The antibody covered one face of an archaeal protein containing a PadR-type transcription regulator N-terminal domain. Most of this surface was a helix, with a tyrosine and a proline exposed near one end and a cluster of glutamates toward the other. Neighboring strands and a lysine from another helix completed the site.

The target sequence: MQCIYYFIVAELNNNVKYLLRGNLRLLVLNIISKNSIHGYALFKELEKIYKWRPSCGTLYPVLSEFEENGIILGSETVECGRCKKIYTITEKGRTHLKDMIKDFQGSLQLLRLNERF

The starting antibody Fv: VH: EVQLQESGPSLVKPSQTLSLTCSVTGDTDTSVIWSWIRKFPGNKLEYMGYINLVDQTVYHPSLKSRISITRDTSKNQYYLQLNSVTTEDTATYYCARRLMAYWGQGTSVTVSS VL: DIVLTQSPATLSVTPGDSVSLSCRASQSIYKMLHWYQQKSHESPRLLIKYADQLQSGIPSRFSGSGSGTDFTLSINSVETEDFGMYFCQQVLRSIRTFGGGTKLEIK

Co-folded model of the target and the binder:
Amino acid sequence: MQCIYYFIVAELNNNVKYLLRGNLRLLVLNIISKNSIHGYALFKELEKIYKWRPSCGTLYPVLSEFEENGIILGSETVECGRCKKIYTITEKGRTHLKDMIKDFQGSLQLLRLNERF
Amino acid sequence: EVQLQESGPSLVKPSQTLSLTCSVTGDTDTSVIWSWIRKFPGNKLEYMGYINLVDQTVYHPSLKSRISITRDTSKNQYYLQLNSVTTEDTATYYCARRLMAYWGQGTSVTVSS
Amino acid sequence: DIVLTQSPATLSVTPGDSVSLSCRASQSIYKMLHWYQQKSHESPRLLIKYADQLQSGIPSRFSGSGSGTDFTLSINSVETEDFGMYFCQQVLRSIRTFGGGTKLEIK
């Protein structure tokens, strides 16, 4: 099965689209934390949940980095010589996800703390 | 700091088994991929295979019948066995982990009578 | 099987020159390409990951570009410590493959 790349800019404005792009690592790991998933289905889940689908050139390095650092486990399946891995989050990955969520929440609170009142 | 050290024989006779050990110090992360790579005379590099945190292995197809990669996490050691060696297996052998940003210093192995 | 072809095989330059090294893949590997430097009697050192991401601790005179099948490693103002072998590696497939290397030598 070929790695399929789709650009879907549904009804999101450009500001929302850029915010989602800036949090690709969080989005990807969050999806994998809910169910083991293969790379093809990950593109579909990103589109379904966030109305956005990254290119293969953007997503594959993220998955590779997570796997190399033990954040996810890739189990190989060969089909048509394409990216045919099933990804499962590891215990280290669940801790990493919790940390990423905490950092994101802290960033939002920092923005609110900079308000003048 | 992370240190990787390969150890094993520097000379092996044809038809014998090459056994190498990679000893890791300065890193407690056992959840990453461990690879063996070799460099032939003439500067050709070959990725031999890897072992992951759940002991699944993937090997280069040309080596699949002869290679075994294993680990002992209690010793933080990673092992390469290559059976039935020939002079074509003469190379410098490296272990590496994490995006291949960490390589051992390499160990030269000559296969000769 | 993904074949990586590096060119030129040897590049002779004077310190201070800027150079570009080529790596071509036999099929698209997107941005799944790493660049390594290996000096005599040393282990390979990762310079660039995923085509264009500079590895921590590597001087900013090194940069990478490309996607798909055509990739370039650039060294701006070569220094004497930069001479040695340079290898590209595809990291799309679980079994990596390396290019044949480019030797960067003093003119």

Residues are numbered sequentially along each chain, rather than by an antibody convention, and those marked heavy or light belong to the binder. All structures and effects on binding described here were computed, and none has been tested by experiment.

At the outset, light Y30, K31, M32, Y50 and L92 covered the target's helix from C56 to S64. Light K49 and R96 formed salt bridges with target E65 and E68, respectively, and heavy V32, I33 and L99 lay against the same acidic end. Heavy L53 and V54 rested on target L73, light S94 hydrogen-bonded to target E76, and heavy D29 paired with target K92.

The first candidate combined heavy L99→K with light M32→W and was far inferior to the starting design by the score. Heavy L99, in CDR-H3, had lain against target E65 and E68, with a backbone hydrogen bond to E68, while light M32, in CDR-L1, had fitted against target Y60 and P61. With both replaced, the complex could not be modeled reliably. Lysine might seem a natural partner for glutamates, but it needs room to reach them, and a rigid tryptophan may not fit where a flexible methionine did. Either replacement could have been responsible, and neither was kept.

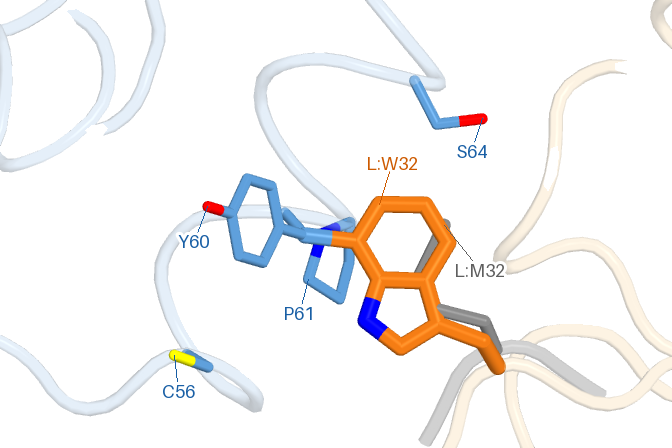
Light M32→W beside target C56, Y60, P61 and S64, with the old side chain in gray, the new one in orange and target residues in blue. Dashes in these pictures mark polar contacts in a single prediction; some don't hold up in repeat predictions, and the text doesn't count them.

Heavy V32→A left the score essentially unchanged. This CDR-H1 valine had leaned on target E68 and N69, whereas alanine only grazed E68. Elsewhere, light Y50 gained a hydrogen bond to target E65. Either the valine's packing was worth little or the new bond offset its loss. The starting design remained the best so far.

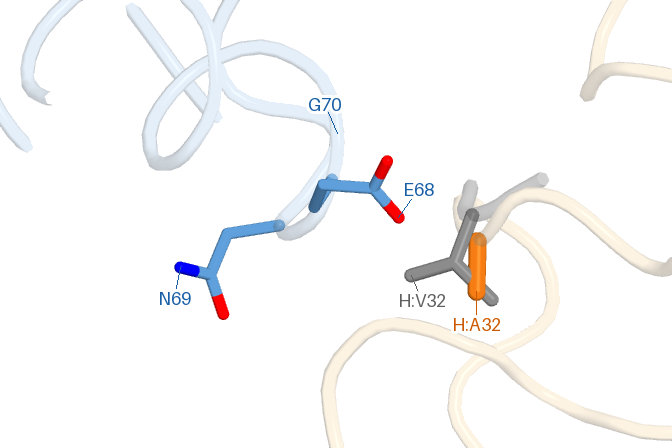
Heavy V32→A near target E68, N69 and G70.

With light Y50→A, the candidate was inferior by a wide margin. The tyrosine, in CDR-L2, had set its ring against target P61 and S64 and hydrogen-bonded to S64. Alanine offers neither a broad surface nor a polar group, and no dependable binding arrangement emerged. That one replacement could do this suggested that the tyrosine helped seat the antibody on the helix, and it was retained.

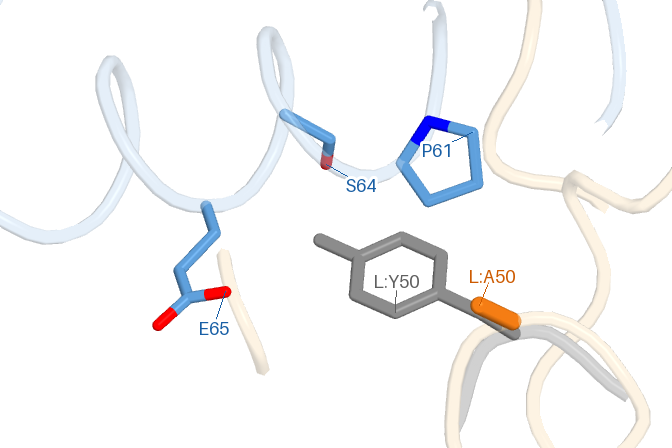
Light Y50→A near target P61, S64 and E65.

Heavy L99→G gave a candidate superior to the starting design by the score. Where leucine had pressed against target E65 and E68, glycine made only glancing contact with E68. Meanwhile, light K49 gained a salt bridge to E68, and light Y50 a hydrogen bond to E65. A hydrophobic side chain is a poor companion for carboxylates, and removing it probably let better partners reach them. This became the best design so far, and heavy G99 was carried forward.

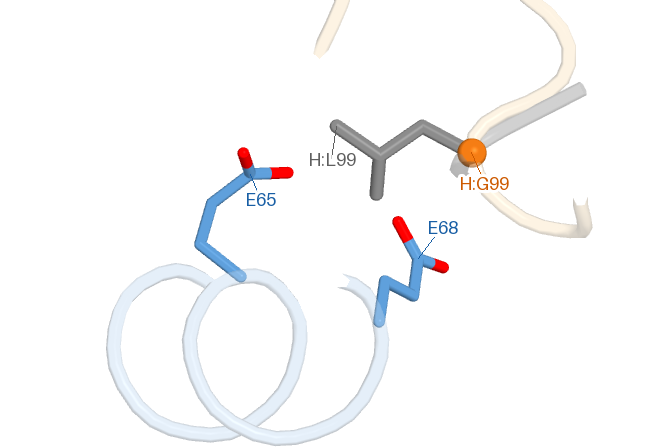
Heavy L99→G beside target E65 and E68.

Light Y50→M proved far inferior to that design. The tyrosine now packed against target P61, S64 and E65 and hydrogen-bonded to the latter two. Methionine preserved only the contact with P61. Hydrophobic bulk alone was evidently insufficient, presumably because methionine lacks both the flat ring and the hydroxyl that suited this partly polar patch. The tyrosine stayed.

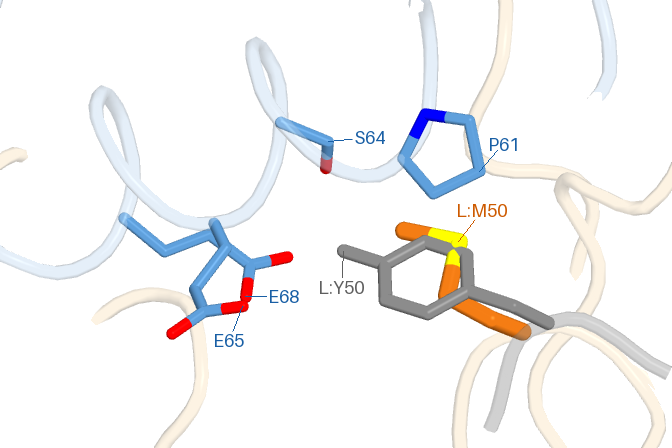
Light Y50→M with target P61, S64, E65 and E68.

The next candidate, heavy W34→Q together with heavy L53→G, was superior by the score. Position 34 had no persistent target contact with either side chain, and glycine at 53, in CDR-H2, gave up the leucine's packing on target L73. The gains appeared in CDR-H1, where heavy S31 hydrogen-bonded to target K92, and heavy I33 packed against target E68 and formed a backbone-to-backbone hydrogen bond with it. An unfavorable approach of heavy R98 to target K85 also disappeared, although so did the contact of heavy N52 with L73 and the salt bridge from light K49 to E68.

Removing two bulky side chains may have let the heavy loops settle differently against the end of the helix, but the contribution of each could not be separated. Both replacements joined heavy G99 in the best design so far.

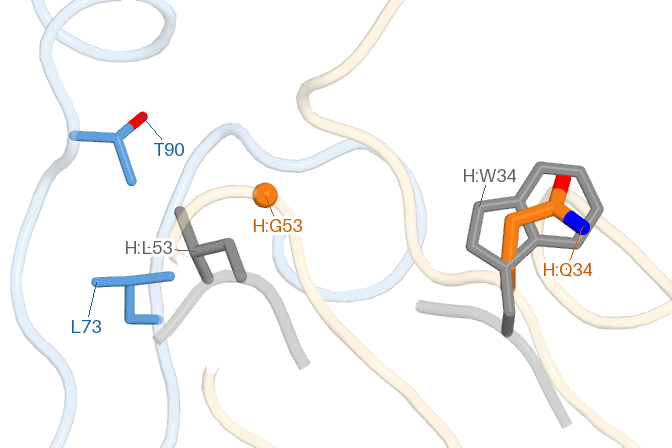
Heavy L53→G and W34→Q, shown with target L73 and T90.

Light R93→D made no appreciable difference to the score. The arginine, in CDR-L3, had rested against target C83, and aspartate made no lasting contact. Since both a shorter side chain and a reversed charge were tolerated, that contact seemed to contribute little. The replacement was not adopted.

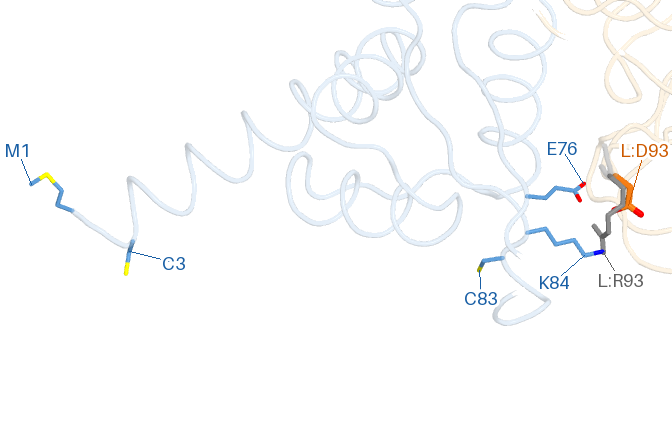
Light R93→D with target M1, C3, E76, C83 and K84.

A candidate with light R93→E likewise scored level with the best design so far. Glutamate reaches farther than aspartate, but it too lost the contact with target C83 and found no other partner. The hydrogen bond from heavy S31 to target K92 also vanished, a distant change with no obvious local cause. Arginine was left in place.

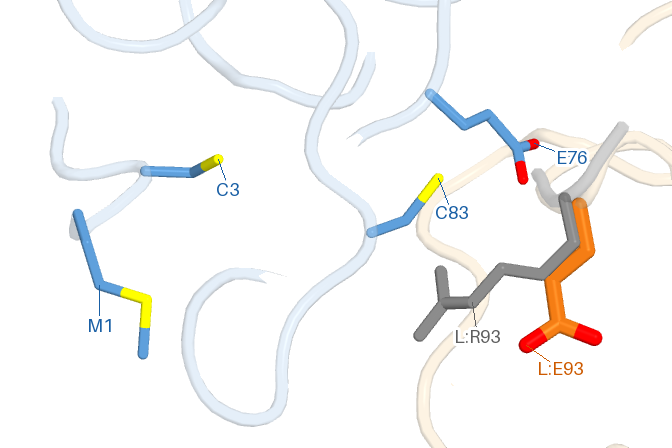
Light R93→E with target M1, C3, E76 and C83.

The score placed light Y50→K as far inferior. Lysine touched target P61 and formed a salt bridge with E65, but it lost the tyrosine's packing and hydrogen bond at S64. Light K31 also left target G57, and heavy G99 lost the backbone hydrogen bond it made to target E68 in the best design so far. Complementary charge did not make up for these losses. Taken with alanine and methionine, this rejected candidate suggested that the position needed ring and hydroxyl together, although no variant tested one without the other.

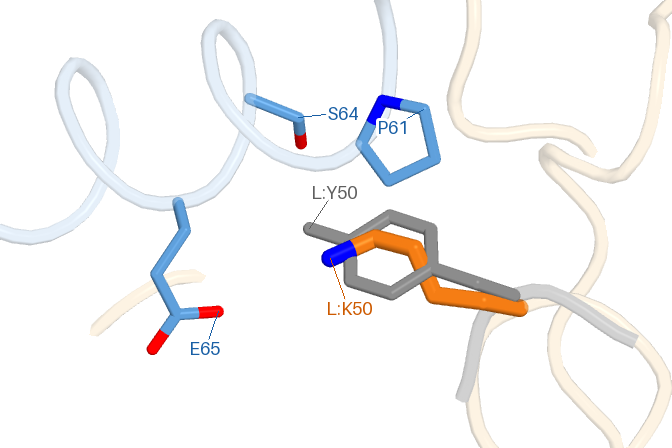
Light Y50→K beside target P61, S64 and E65.

Pairing light S28→F with light K49→Y produced an inferior candidate. Neither serine nor phenylalanine at 28 engaged the target. At framework position 49, tyrosine gave up the lysine's salt bridge to target E65 and supplied nothing in return. The hydrogen bond from light Y50 shifted from the side chain of E65 to its backbone, and light K31 lost contact with target G57. Removing a positive charge beside the acidic patch was the likelier cause, though the phenylalanine could not be ruled out. Both replacements were dropped.

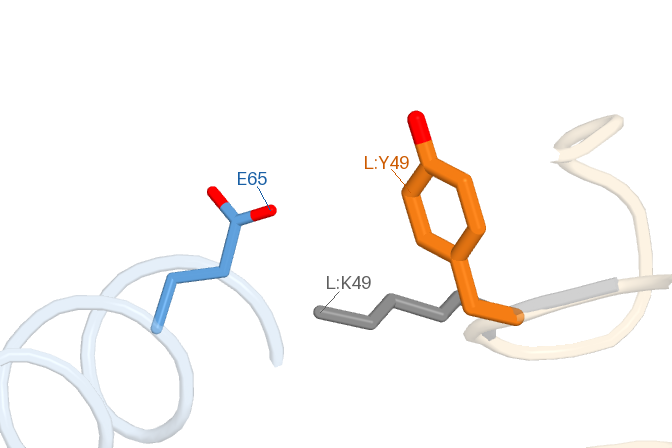
Light K49→Y near target E65.

Light S28→T was neither superior nor inferior by the score. Threonine keeps the hydroxyl and adds a methyl group, but this CDR-L1 position had no stable target contact before or after, so the extra bulk apparently had nothing to act on. Serine was retained.

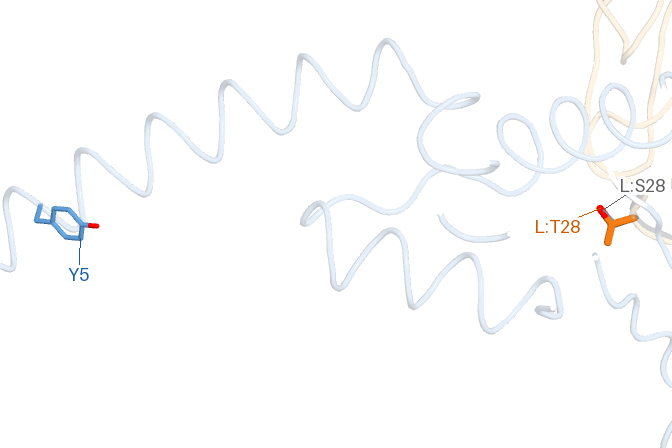
Light S28→T with target Y5.

For light R93→K, the score again stayed about the same. Lysine preserved the positive charge but not the arginine's contact with target C83. With acidic and basic replacements behaving alike, charge at this position appeared to matter little, and the best design so far stood.

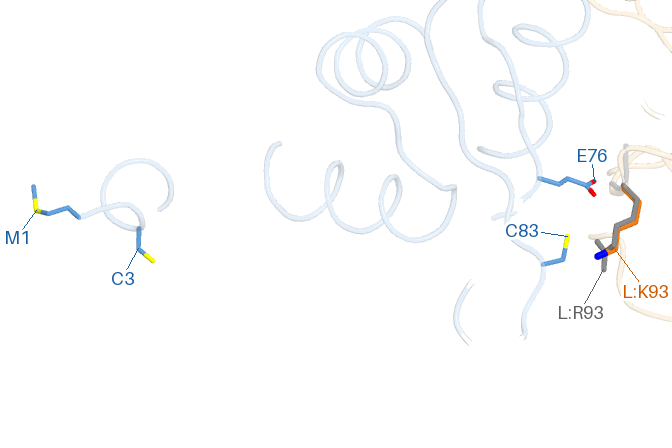
Light R93→K with target M1, C3, E76 and C83.

Heavy Q34→E and heavy D55→G together yielded a comparable score. One added a negative charge in CDR-H1 and the other removed one from CDR-H2, but neither position held a target contact in either form. Both may simply have been too far from the target to matter, though opposing effects could have canceled. Neither was carried forward.

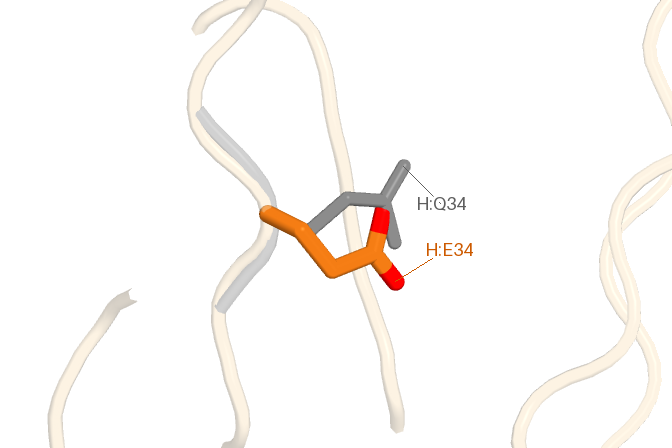
Heavy Q34→E, with no target residue close enough to be drawn.

The candidate carrying heavy D29→A and light L92→I came out inferior by the score. Alanine removed the CDR-H1 salt bridge to target K92, and isoleucine, which branches closer to the backbone than leucine, no longer packed against target Y60 from CDR-L3. Heavy I33 also lost its contact with target E67, and heavy G99 its backbone hydrogen bond to E68. Light K49 regained a salt bridge to E68, apparently not enough to compensate. Since each replacement removed a direct contact, the cost could not be assigned to either, and both original residues stayed.

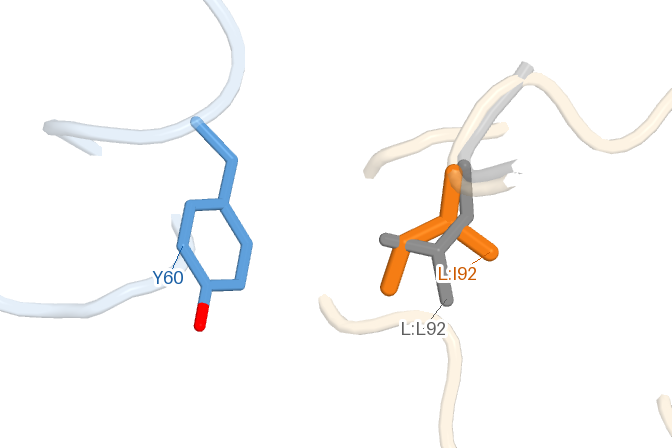
Light L92→I beside target Y60.

Little changed in the score with light S28→N. Asparagine can both donate and accept hydrogen bonds, but like the serine it found no regular partner on the target. This fitted a position outside the interface, and the replacement was not kept.

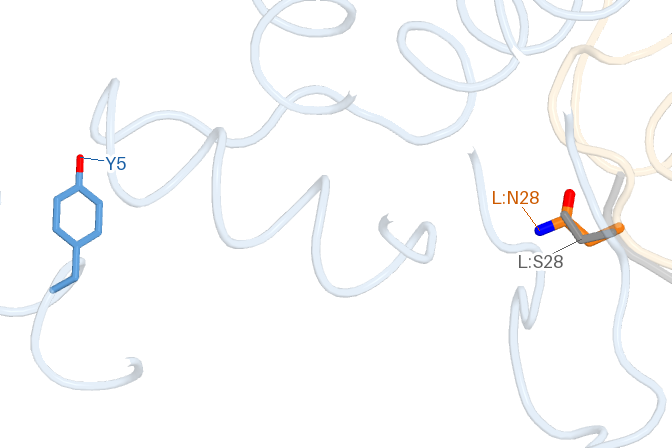
Light S28→N with target Y5.

Heavy G99→D was inferior to the best design so far. Glycine had offered target E68 a backbone hydrogen bond. Aspartate packed against E68 but lost that bond and brought its negative charge close to both E65 and E68. Repulsion probably added to the cost of putting a side chain back where its absence had been favorable. Glycine remained.

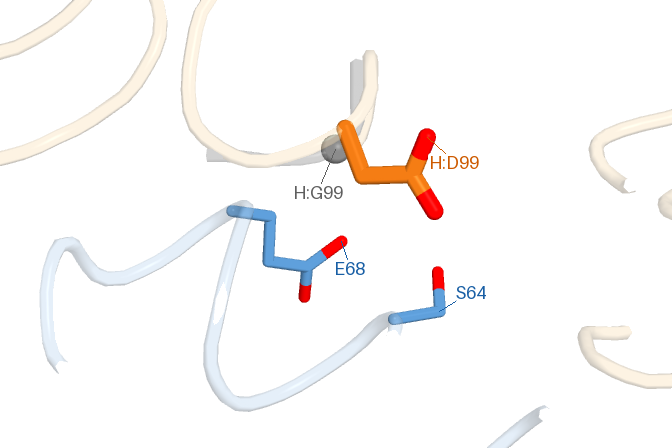
Heavy G99→D near target S64 and E68.

The best design overall therefore carried heavy W34→Q, L53→G and L99→G, with the light chain unchanged. It was far superior to the starting design by the score, and its interface was predicted with confidence.

The final design: VH: EVQLQESGPSLVKPSQTLSLTCSVTGDTDTSVIQSWIRKFPGNKLEYMGYINGVDQTVYHPSLKSRISITRDTSKNQYYLQLNSVTTEDTATYYCARRGMAYWGQGTSVTVSS VL: DIVLTQSPATLSVTPGDSVSLSCRASQSIYKMLHWYQQKSHESPRLLIKYADQLQSGIPSRFSGSGSGTDFTLSINSVETEDFGMYFCQQVLRSIRTFGGGTKLEIK

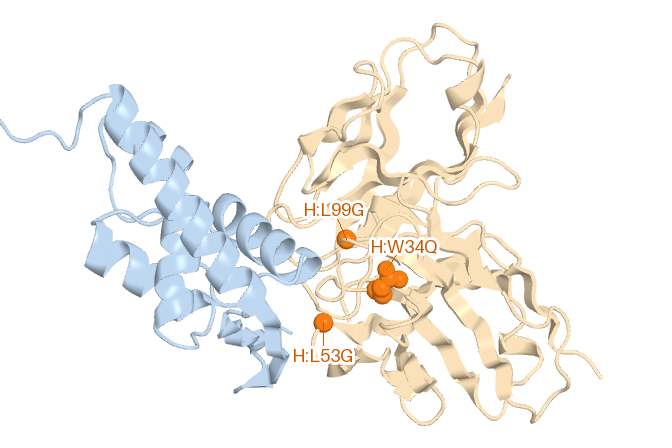
The whole final complex, with the target in pale blue, the binder in pale orange and the side chains that differ from the start as orange spheres.

For this target, the predictions favored a binder that covered the helix with shaped, partly aromatic side chains and left its glutamates accessible to polar partners. The clearest preference was tyrosine at light 50, spanning target P61, S64 and E65, where alanine, methionine and lysine all fared much worse. Light Y30, M32 and L92 enclosed target Y60, although their individual importance was not established. At the acidic end, the favored arrangement had the positive charges of light K49 and R96 facing target E65 and E68, with heavy I33 and G99 binding E68 through their backbones. Glycine was preferred at heavy 99, and leucine or an acidic side chain was best avoided there.

Around this core, the favored design kept heavy D29 and S31 on target K92, heavy V54 on L73, and light S94 hydrogen-bonded to E76 and K85. Heavy Q34 and G53 were favored as a pair, while light 28 and 93 tolerated each single replacement tried without benefit. The predicted gains in binding came from trimming heavy-chain bulk while preserving the light chain's hold on the helix.